Mutating a nanobody against a Lentisphaera copper amine oxidase-like N-terminal domain-containing protein

The site on this target mixes charged side chains with leucines, an isoleucine and a tyrosine, spread over helices, strands and loops. A binder has to cover the nonpolar surface while giving partners to any polar groups it takes out of water. Here a nanobody was mutated against this Lentisphaera copper amine oxidase-like N-terminal domain-containing protein. All structures and outcomes below are a model's predictions, and none was verified by experiment.

Target sequence: MRKNILIFALLSALSFSCINTPANLKNEEGQYVARNGKVIVHLDKQATDLFYPSLKYLADDLGAQITYSSKTKLAMQGKLDKGYEVSIELEQKLKSVCEVRVYSSRHKKPNDILSNQVISELLPLLQ

Starting nanobody: QVQLVESGGGLVQAGGSLRLSCAASRSTFIVLTMGWYRQAPGKQRELVADIDIGGDTNYADSVKGRFTIARDNAKNTAYLQMNSLKPEDTAVYYCNALILSGSLQNLWGQGTQVTVSS

Predicted complex (target, then binder):
Amino acid sequence: MRKNILIFALLSALSFSCINTPANLKNEEGQYVARNGKVIVHLDKQATDLFYPSLKYLADDLGAQITYSSKTKLAMQGKLDKGYEVSIELEQKLKSVCEVRVYSSRHKKPNDILSNQVISELLPLLQ
Amino acid sequence: QVQLVESGGGLVQAGGSLRLSCAASRSTFIVLTMGWYRQAPGKQRELVADIDIGGDTNYADSVKGRFTIARDNAKNTAYLQMNSLKPEDTAVYYCNALILSGSLQNLWGQGTQVTVSS
Repeated sequence: MRKNILIFALLSALSFSCINTPANLKNEEGQYVARNGKVIVHLDKQATDLFYPSLKYLADDLGAQITYSSKTKLAMQGKLDKGYEVSIELEQKLKSVCEVRVYSSRHKKPNDILSNQVISELLPLLQ
Repeated sequence: QVQLVESGGGLVQAGGSLRLSCAASRSTFIVLTMGWYRQAPGKQRELVADIDIGGDTNYADSVKGRFTIARDNAKNTAYLQMNSLKPEDTAVYYCNALILSGSLQNLWGQGTQVTVSS
């Protein structure tokens, strides 16, 4: 039915607008920017589908030693050389919206640079 | 592909000072941590000091208050100022860089001899 095409286009536009969260801002190059070691991104995905790809990235690509992972809590943490740590959390906010949270630290202090790099490498793998 | 260019070192009397430099070649990789390790004959290699890209420093207890590490991110260059040198500081000093290019990789310099005579 032709009416459903217009409704679908409006819903797509509304979905795009509803994804606009103030959690993190992009810089002038369109990249997410961490604050206090944390980057928060919203994806039109199911959080449960993103768990193992995120864990694989953390363990295999980044090379972290996994110190915590829980498919029930949709969370993982790994340790890296020189006192770095990375945490990734996934949360289903809406039926179609997964929140991805990356936090990085060095010696327990927030690290924006590592979180920015992690999210830039992780997001392409999740889409 | 990333290379470390080391400079500084040499022979100095106890109480003297030296400054080491280590530059990472330009690359698309992020140089996350830069620093020095040292190894004296018959001993294990030990951390001297490092500094991450955000300025967070870490020092071995044996050098705290005498050595200062600093970094110029625009040049991907680290500097180790070594003051109040002791004969026990005699070692080969190796620049180390931790780079991030999808994975973390350690790069090592060729080493620079520092000799402190009494």

Residues are numbered sequentially along each chain, without an antibody numbering scheme. Every mutation was in the binder, and each variant was built on and compared with the reference, the best design up to that point.

The variant with Asp56 to Asn in CDR2 and Gly102 to Arg in CDR3 was indistinguishable from the reference in predicted binding. Asp56 had formed salt bridges with target Arg106 and Lys109 and a backbone hydrogen bond to that arginine, whereas neutral Asn56 only grazed them. At position 102, a backbone hydrogen bond to target Glu121 gave way to packing against it. Binder Asp52 traded its hydrogen bonds for a salt bridge with target Arg106. Gains may have offset losses, and neither mutation was kept.

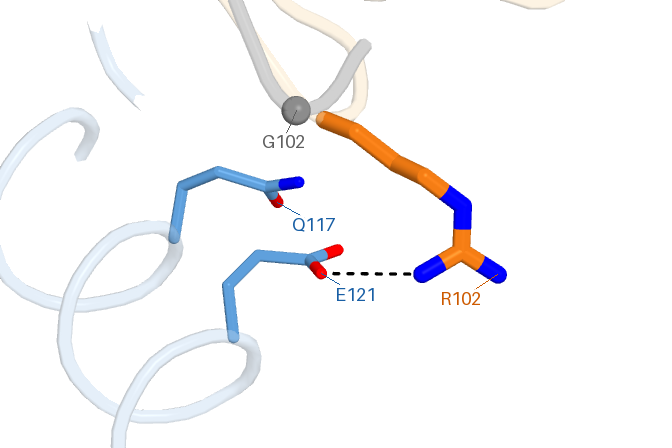
Gly102 to Arg near target Gln117 and Glu121, with the old residue in gray, the new in orange and target residues in blue. Dashes in these pictures mark polar contacts in a single prediction; the text follows the consensus of the predictions, so the two can differ.

Asp52 to Trp in CDR2, together with Leu104 to Phe in CDR3, was likely very detrimental to binding. Asp52 had hydrogen-bonded to target Tyr84 and Asn111 and rested against target Arg106, while Leu104 had touched target Leu80. The variant could not be placed reliably on the target. A bulky indole would plausibly disrupt the polar network around position 52, but the two mutations were not separated here.

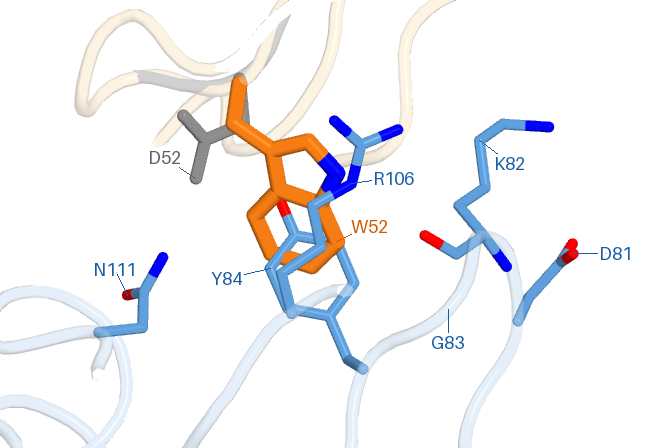
Asp52 to Trp, laid onto the earlier design's pose, with target Lys82, Tyr84, Arg106 and Asn111.

According to the prediction, Asp50 to Gln in CDR2 made the binder much worse at holding the target. The salt bridge from Asp50 to target Arg106 had no counterpart in the variant, whose binding mode was uncertain. Glutamine is longer and uncharged, so this position probably needed a short acid.

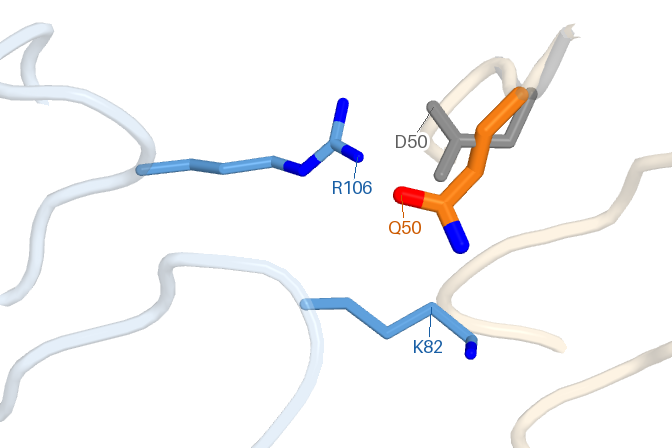
Asp50 to Gln, laid onto the earlier design's pose, with target Lys82 and Arg106.

With Leu98 to Ile in CDR3, predicted affinity was greatly diminished versus the reference. Leu98 had lain against target Lys82 and Tyr84, and no dependable complex emerged with isoleucine. These side chains are isomers, but isoleucine branches closer to the backbone, which suggests that shape mattered beyond hydrophobicity.

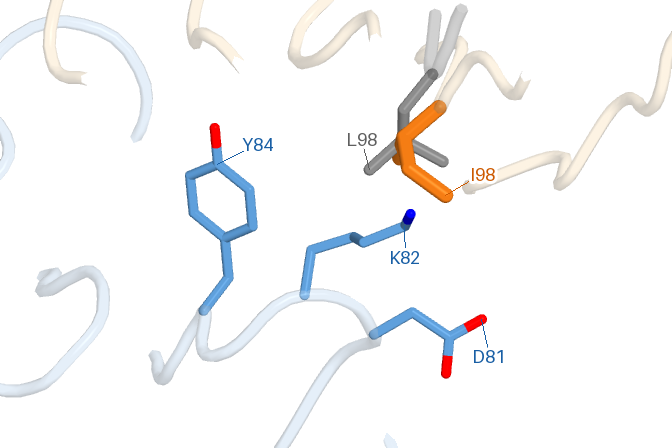
Leu98 to Ile beside target Asp81, Lys82 and Tyr84.

The binder bearing Leu32 to Val in CDR1 and Leu98 to Asn underperformed the reference by a wide margin in the model. Both leucines had contacted target Tyr84, and the variant's position on the target was unresolved. Shortening one and making the other polar probably stripped nonpolar cover from the ring, though their shares of the loss were unknown.

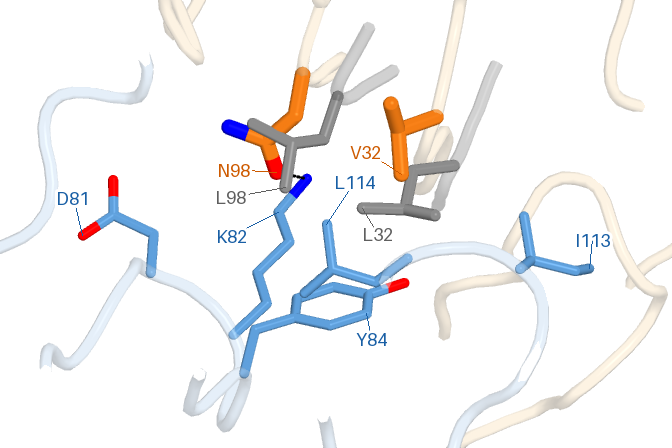
Leu98 to Asn and Leu32 to Val with target Lys82, Tyr84, Ile113 and Leu114.

The variant with Ser103 to Lys and Leu104 to Phe, both in CDR3, was superior to the reference in predicted binding. Ser103 had only brushed target Asp61, while Lys103 leaned on target Leu62. Leu104 had reached just target Leu80, but Phe104 also met target Leu62, Tyr84 and Leu114. The broad ring seemed well suited to this nonpolar patch, although the pair alone could not assign credit. Both mutations entered the reference.

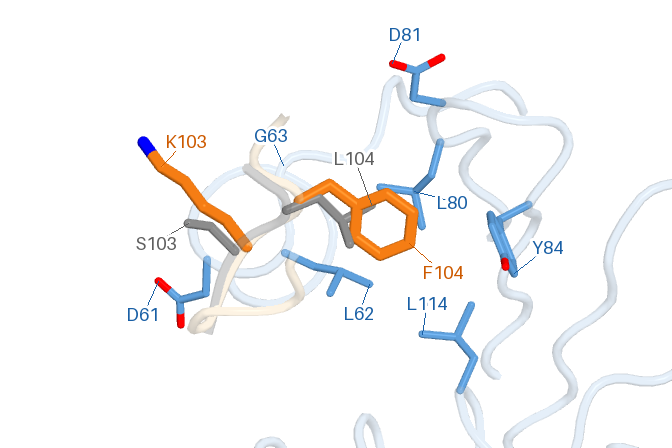
Leu104 to Phe and Ser103 to Lys among target Asp61, Leu62, Leu80, Tyr84 and Leu114.

Asn58 to Gly in CDR2, combined with Asn96 to Asp in CDR3, was likely to be severely detrimental to binding. Asn58 had rested on target His107 and Asn96 had hydrogen-bonded to target Lys82. No trustworthy pose was found for the variant. An acid beside a lysine looks attractive, but burying a charge is costly, and glycine removed a side chain altogether. Either could have been responsible.

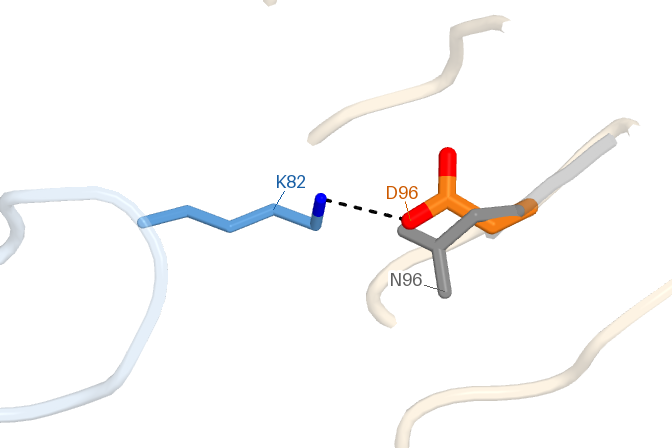
Asn96 to Asp next to target Lys82.

The model indicated that Ile30 to Gly in CDR1 made the binder worse at holding the target. Ile30 had packed against Gln117 on a target helix, and glycine made no lasting contact. Lost surface coverage, and perhaps a more flexible loop, could account for the decline.

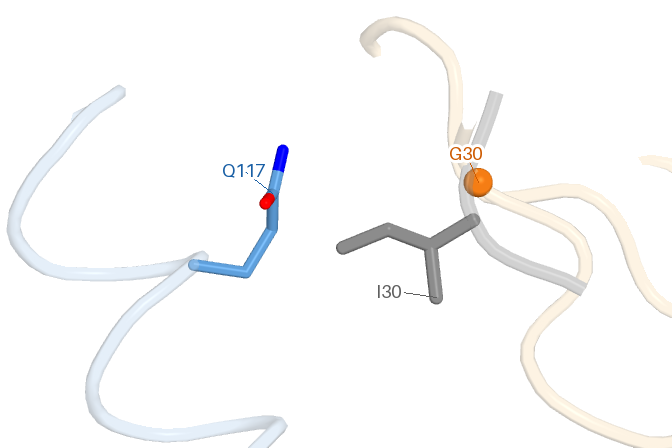
Ile30 to Gly near target Gln117.

For Asp56 to Asn on its own, computed affinity fell far below that of the reference. Asp56 had paired with target Arg106 and Lys109, and the variant had no well-defined binding mode. Losing the charge was a plausible cause, but the contacts did not explain why the earlier variant that also carried Arg102 had escaped the penalty.

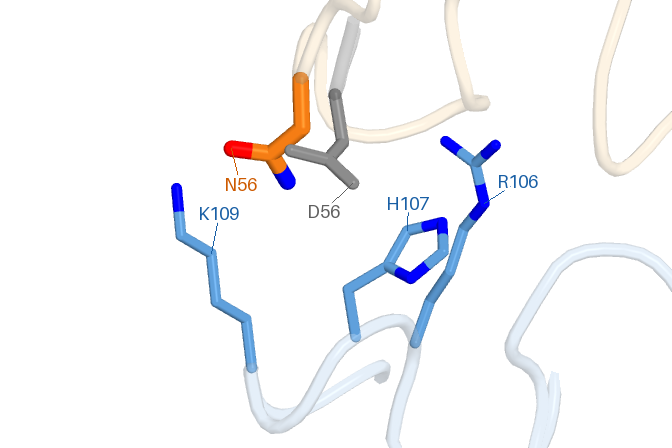
Asp56 to Asn with target Arg106, His107 and Lys109.

The binder bearing Leu32 to Met was predicted to outperform the reference. Leu32 had touched target Tyr84, and Met32 kept that contact while extending to target Ile113 and Leu114. Binder Leu98 gained contact with target Asp81, although binder Ile30 left target Gln117 and binder Phe104 left target Leu62. The longer, flexible side chain apparently filled the space between the tyrosine and the helix better. Met32 was carried forward.

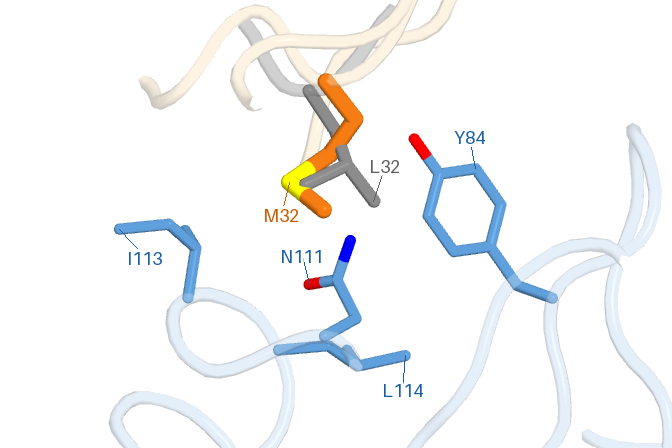
Leu32 to Met among target Tyr84, Asn111, Ile113 and Leu114.

Asp56 to Asn was then set against the Met32 reference, and its predicted binding was inferior. Asn56 hardly reached target Arg106 and Lys109, the former salt-bridge partners. Binder Asp52 formed a salt bridge with that arginine but lost its hydrogen bonds to target Tyr84 and Asn111, and binder Asn58 came off target His107. Removing one charge thus seemed to unsettle its CDR2 neighbors too.

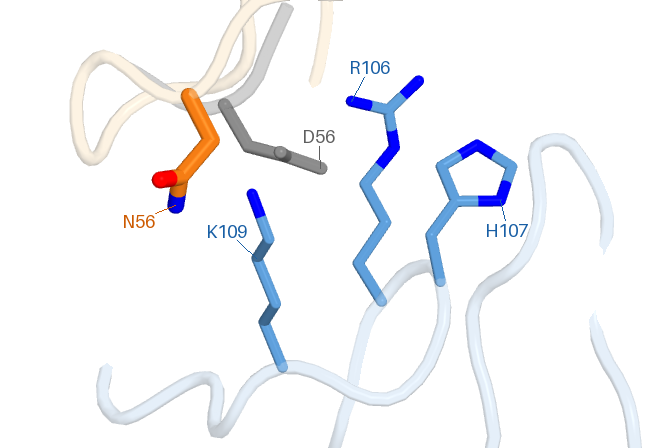
Asp56 to Asn facing target Arg106, His107 and Lys109.

Asp56 to Asn plus Asn96 to Ser was expected to be strongly detrimental to binding. The original residues had engaged target Arg106 and Lys109 on one side and target Lys82 on the other, and the variant could not be positioned with any certainty. Weakening both polar anchors may have been too much.

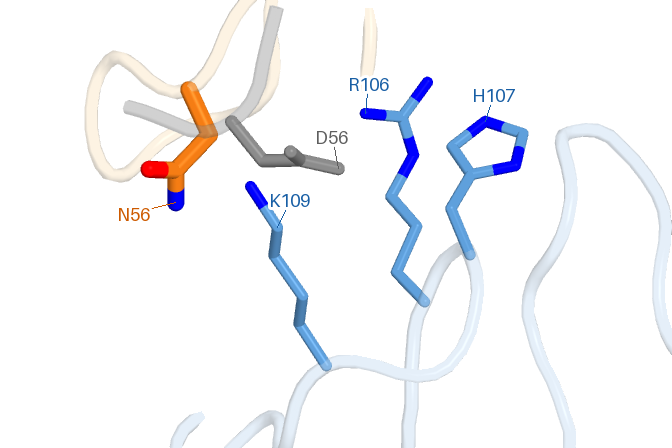
Asp56 to Asn shown with target Arg106, His107 and Lys109.

According to the prediction, Asn96 to Ser alone made the binder far worse at holding the target. The hydrogen bond to target Lys82 dwindled to a faint contact. Binder Thr33 also lost its packing against that lysine, and binder Asn106 its hydrogen bond to it. Serine was probably too short to support this cluster, and the mutation was damaging even with Asp56 intact.

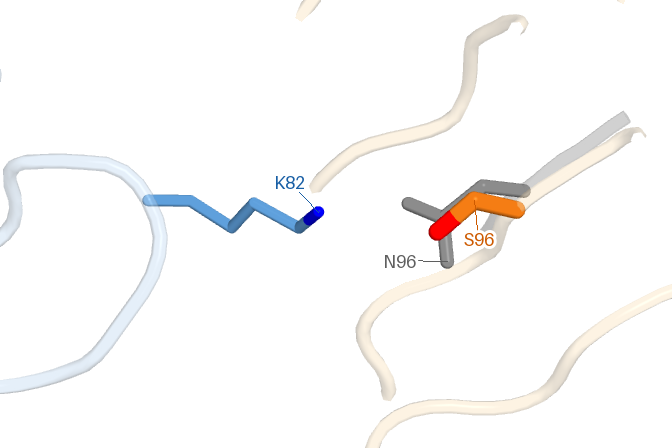
Asn96 to Ser next to target Lys82.

With Phe104 to Leu, a reversion, predicted affinity was diminished. Leucine kept target Leu80 but no longer reached target Tyr84 or Leu114. Binder Asp52 also lost its hydrogen bond to the tyrosine, and binder Leu98 its contact with target Asp81. This isolated a benefit of the phenylalanine, and pointed to Trp52 as the likelier problem when those two were combined.

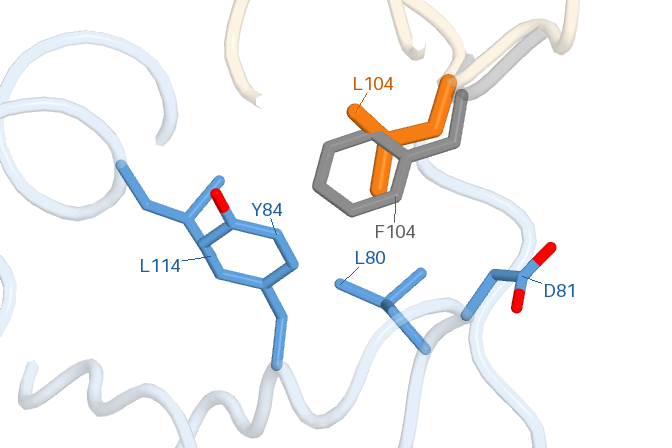
Phe104 to Leu with target Leu80, Asp81, Tyr84 and Leu114.

The binder bearing Gly54 to Thr in CDR2 outperformed the reference in the model. Glycine had made no persistent contact, and threonine only skimmed target Asn111 and Ile113. Such light contact did not readily explain the gain, though a branched residue might have stiffened the loop. Thr54 joined the reference.

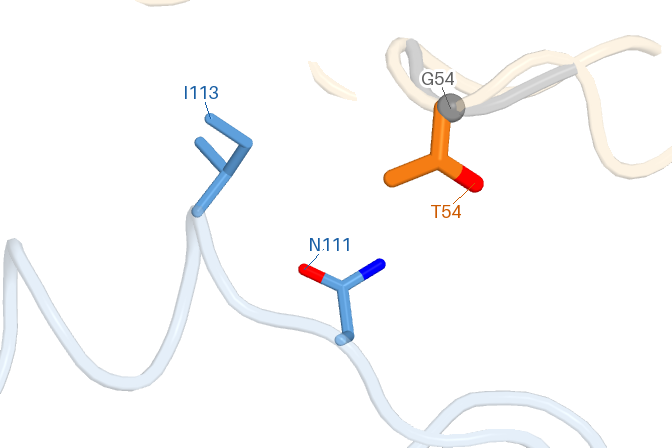
Gly54 to Thr near target Asn111 and Ile113.

The Ile30 to Leu variant was about level with the reference in predicted binding. Ile30 by now lay against target Ile113, while leucine met target Gln117, and binder Thr33 lost its packing on target Lys82. Either aliphatic side chain seemed able to cover this helix in a way glycine could not. Ile30 stayed.

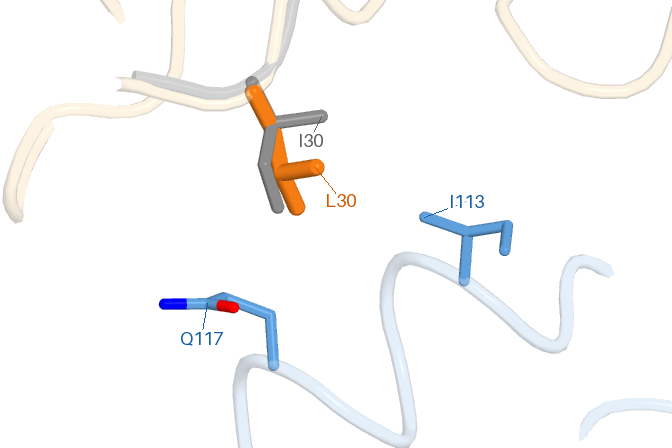
Ile30 to Leu beside target Ile113 and Gln117.

Asp56 to Asn with Asn106 to Glu in CDR3 was likely neutral for binding. Asn56 lost the salt bridges but hydrogen-bonded with target Arg106 through backbone groups, and binder Asp52 again exchanged its hydrogen bonds for a salt bridge to that arginine. Binder Asn106 had hydrogen-bonded to target Asp81. Glu106 instead placed a like charge near that acid while forming a salt bridge with target Lys82. The new ion pairs may have compensated for the losses, but neither mutation was adopted.

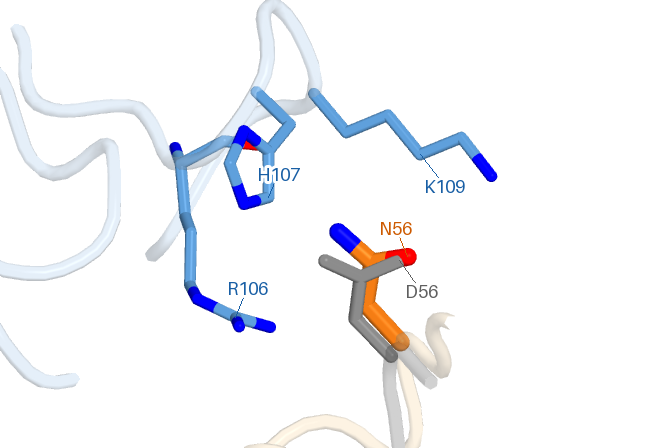
Asp56 to Asn alongside target Arg106, His107 and Lys109.

By the prediction, Lys103 to Ser left the binder no better or worse at holding the target. Lys103 had rested on target Asp61 in this reference, and serine touched target Leu62. The lysine therefore seemed dispensable, which supported Phe104 as the main source of their joint gain. The reference was unchanged.

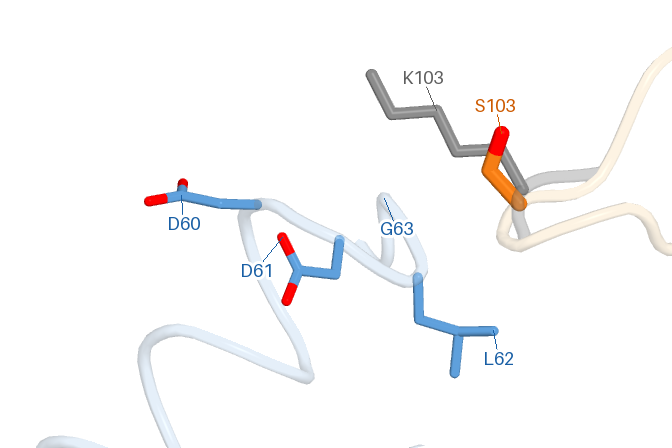
Lys103 to Ser near target Asp60, Asp61, Leu62 and Gly63.

The best design overall carried Leu32 to Met, Gly54 to Thr, Ser103 to Lys and Leu104 to Phe. It was predicted to bind far better than the starting nanobody, with a confidently modelled interface.

Final sequence: QVQLVESGGGLVQAGGSLRLSCAASRSTFIVMTMGWYRQAPGKQRELVADIDITGDTNYADSVKGRFTIARDNAKNTAYLQMNSLKPEDTAVYYCNALILSGKFQNLWGQGTQVTVSS

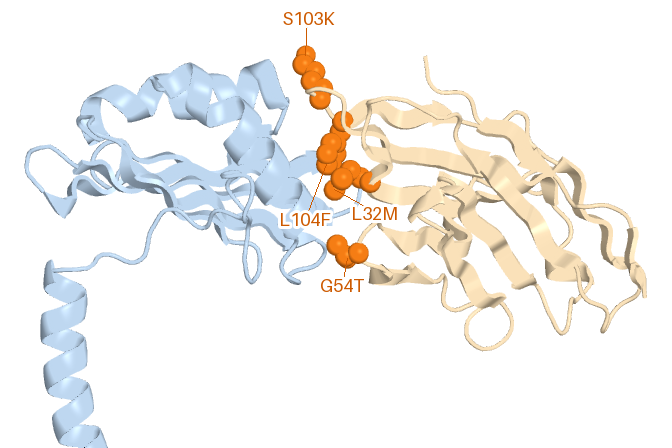
The final complex, with the target in pale blue, the binder in pale orange and side chains that differ from the start as orange spheres.

The predictions favor a binder that covers target Tyr84 and its neighbors Leu80, Ile113 and Leu114 with well-fitted nonpolar side chains: methionine at binder position 32, leucine at 98 and phenylalanine at 104. Position 30 accepts isoleucine or leucine, threonine is preferred to glycine at 54, and 103 takes lysine or serine.

Around that core, the predictions favor short acids at binder positions 50 and 56, facing target Arg106 and, for the latter, Lys109. Asp52 appears worth keeping for its hydrogen bonds to target Tyr84 and Asn111, as does Asn96, which holds target Lys82 alongside binder Thr33 and Tyr37. They disfavor isoleucine at 98, serine at 96, glycine at 30, glutamine at 50 and probably a bulky aromatic at 52. Neutralizing Asp56 is also best avoided, since it broke even in the model only with certain second mutations and never brought a gain.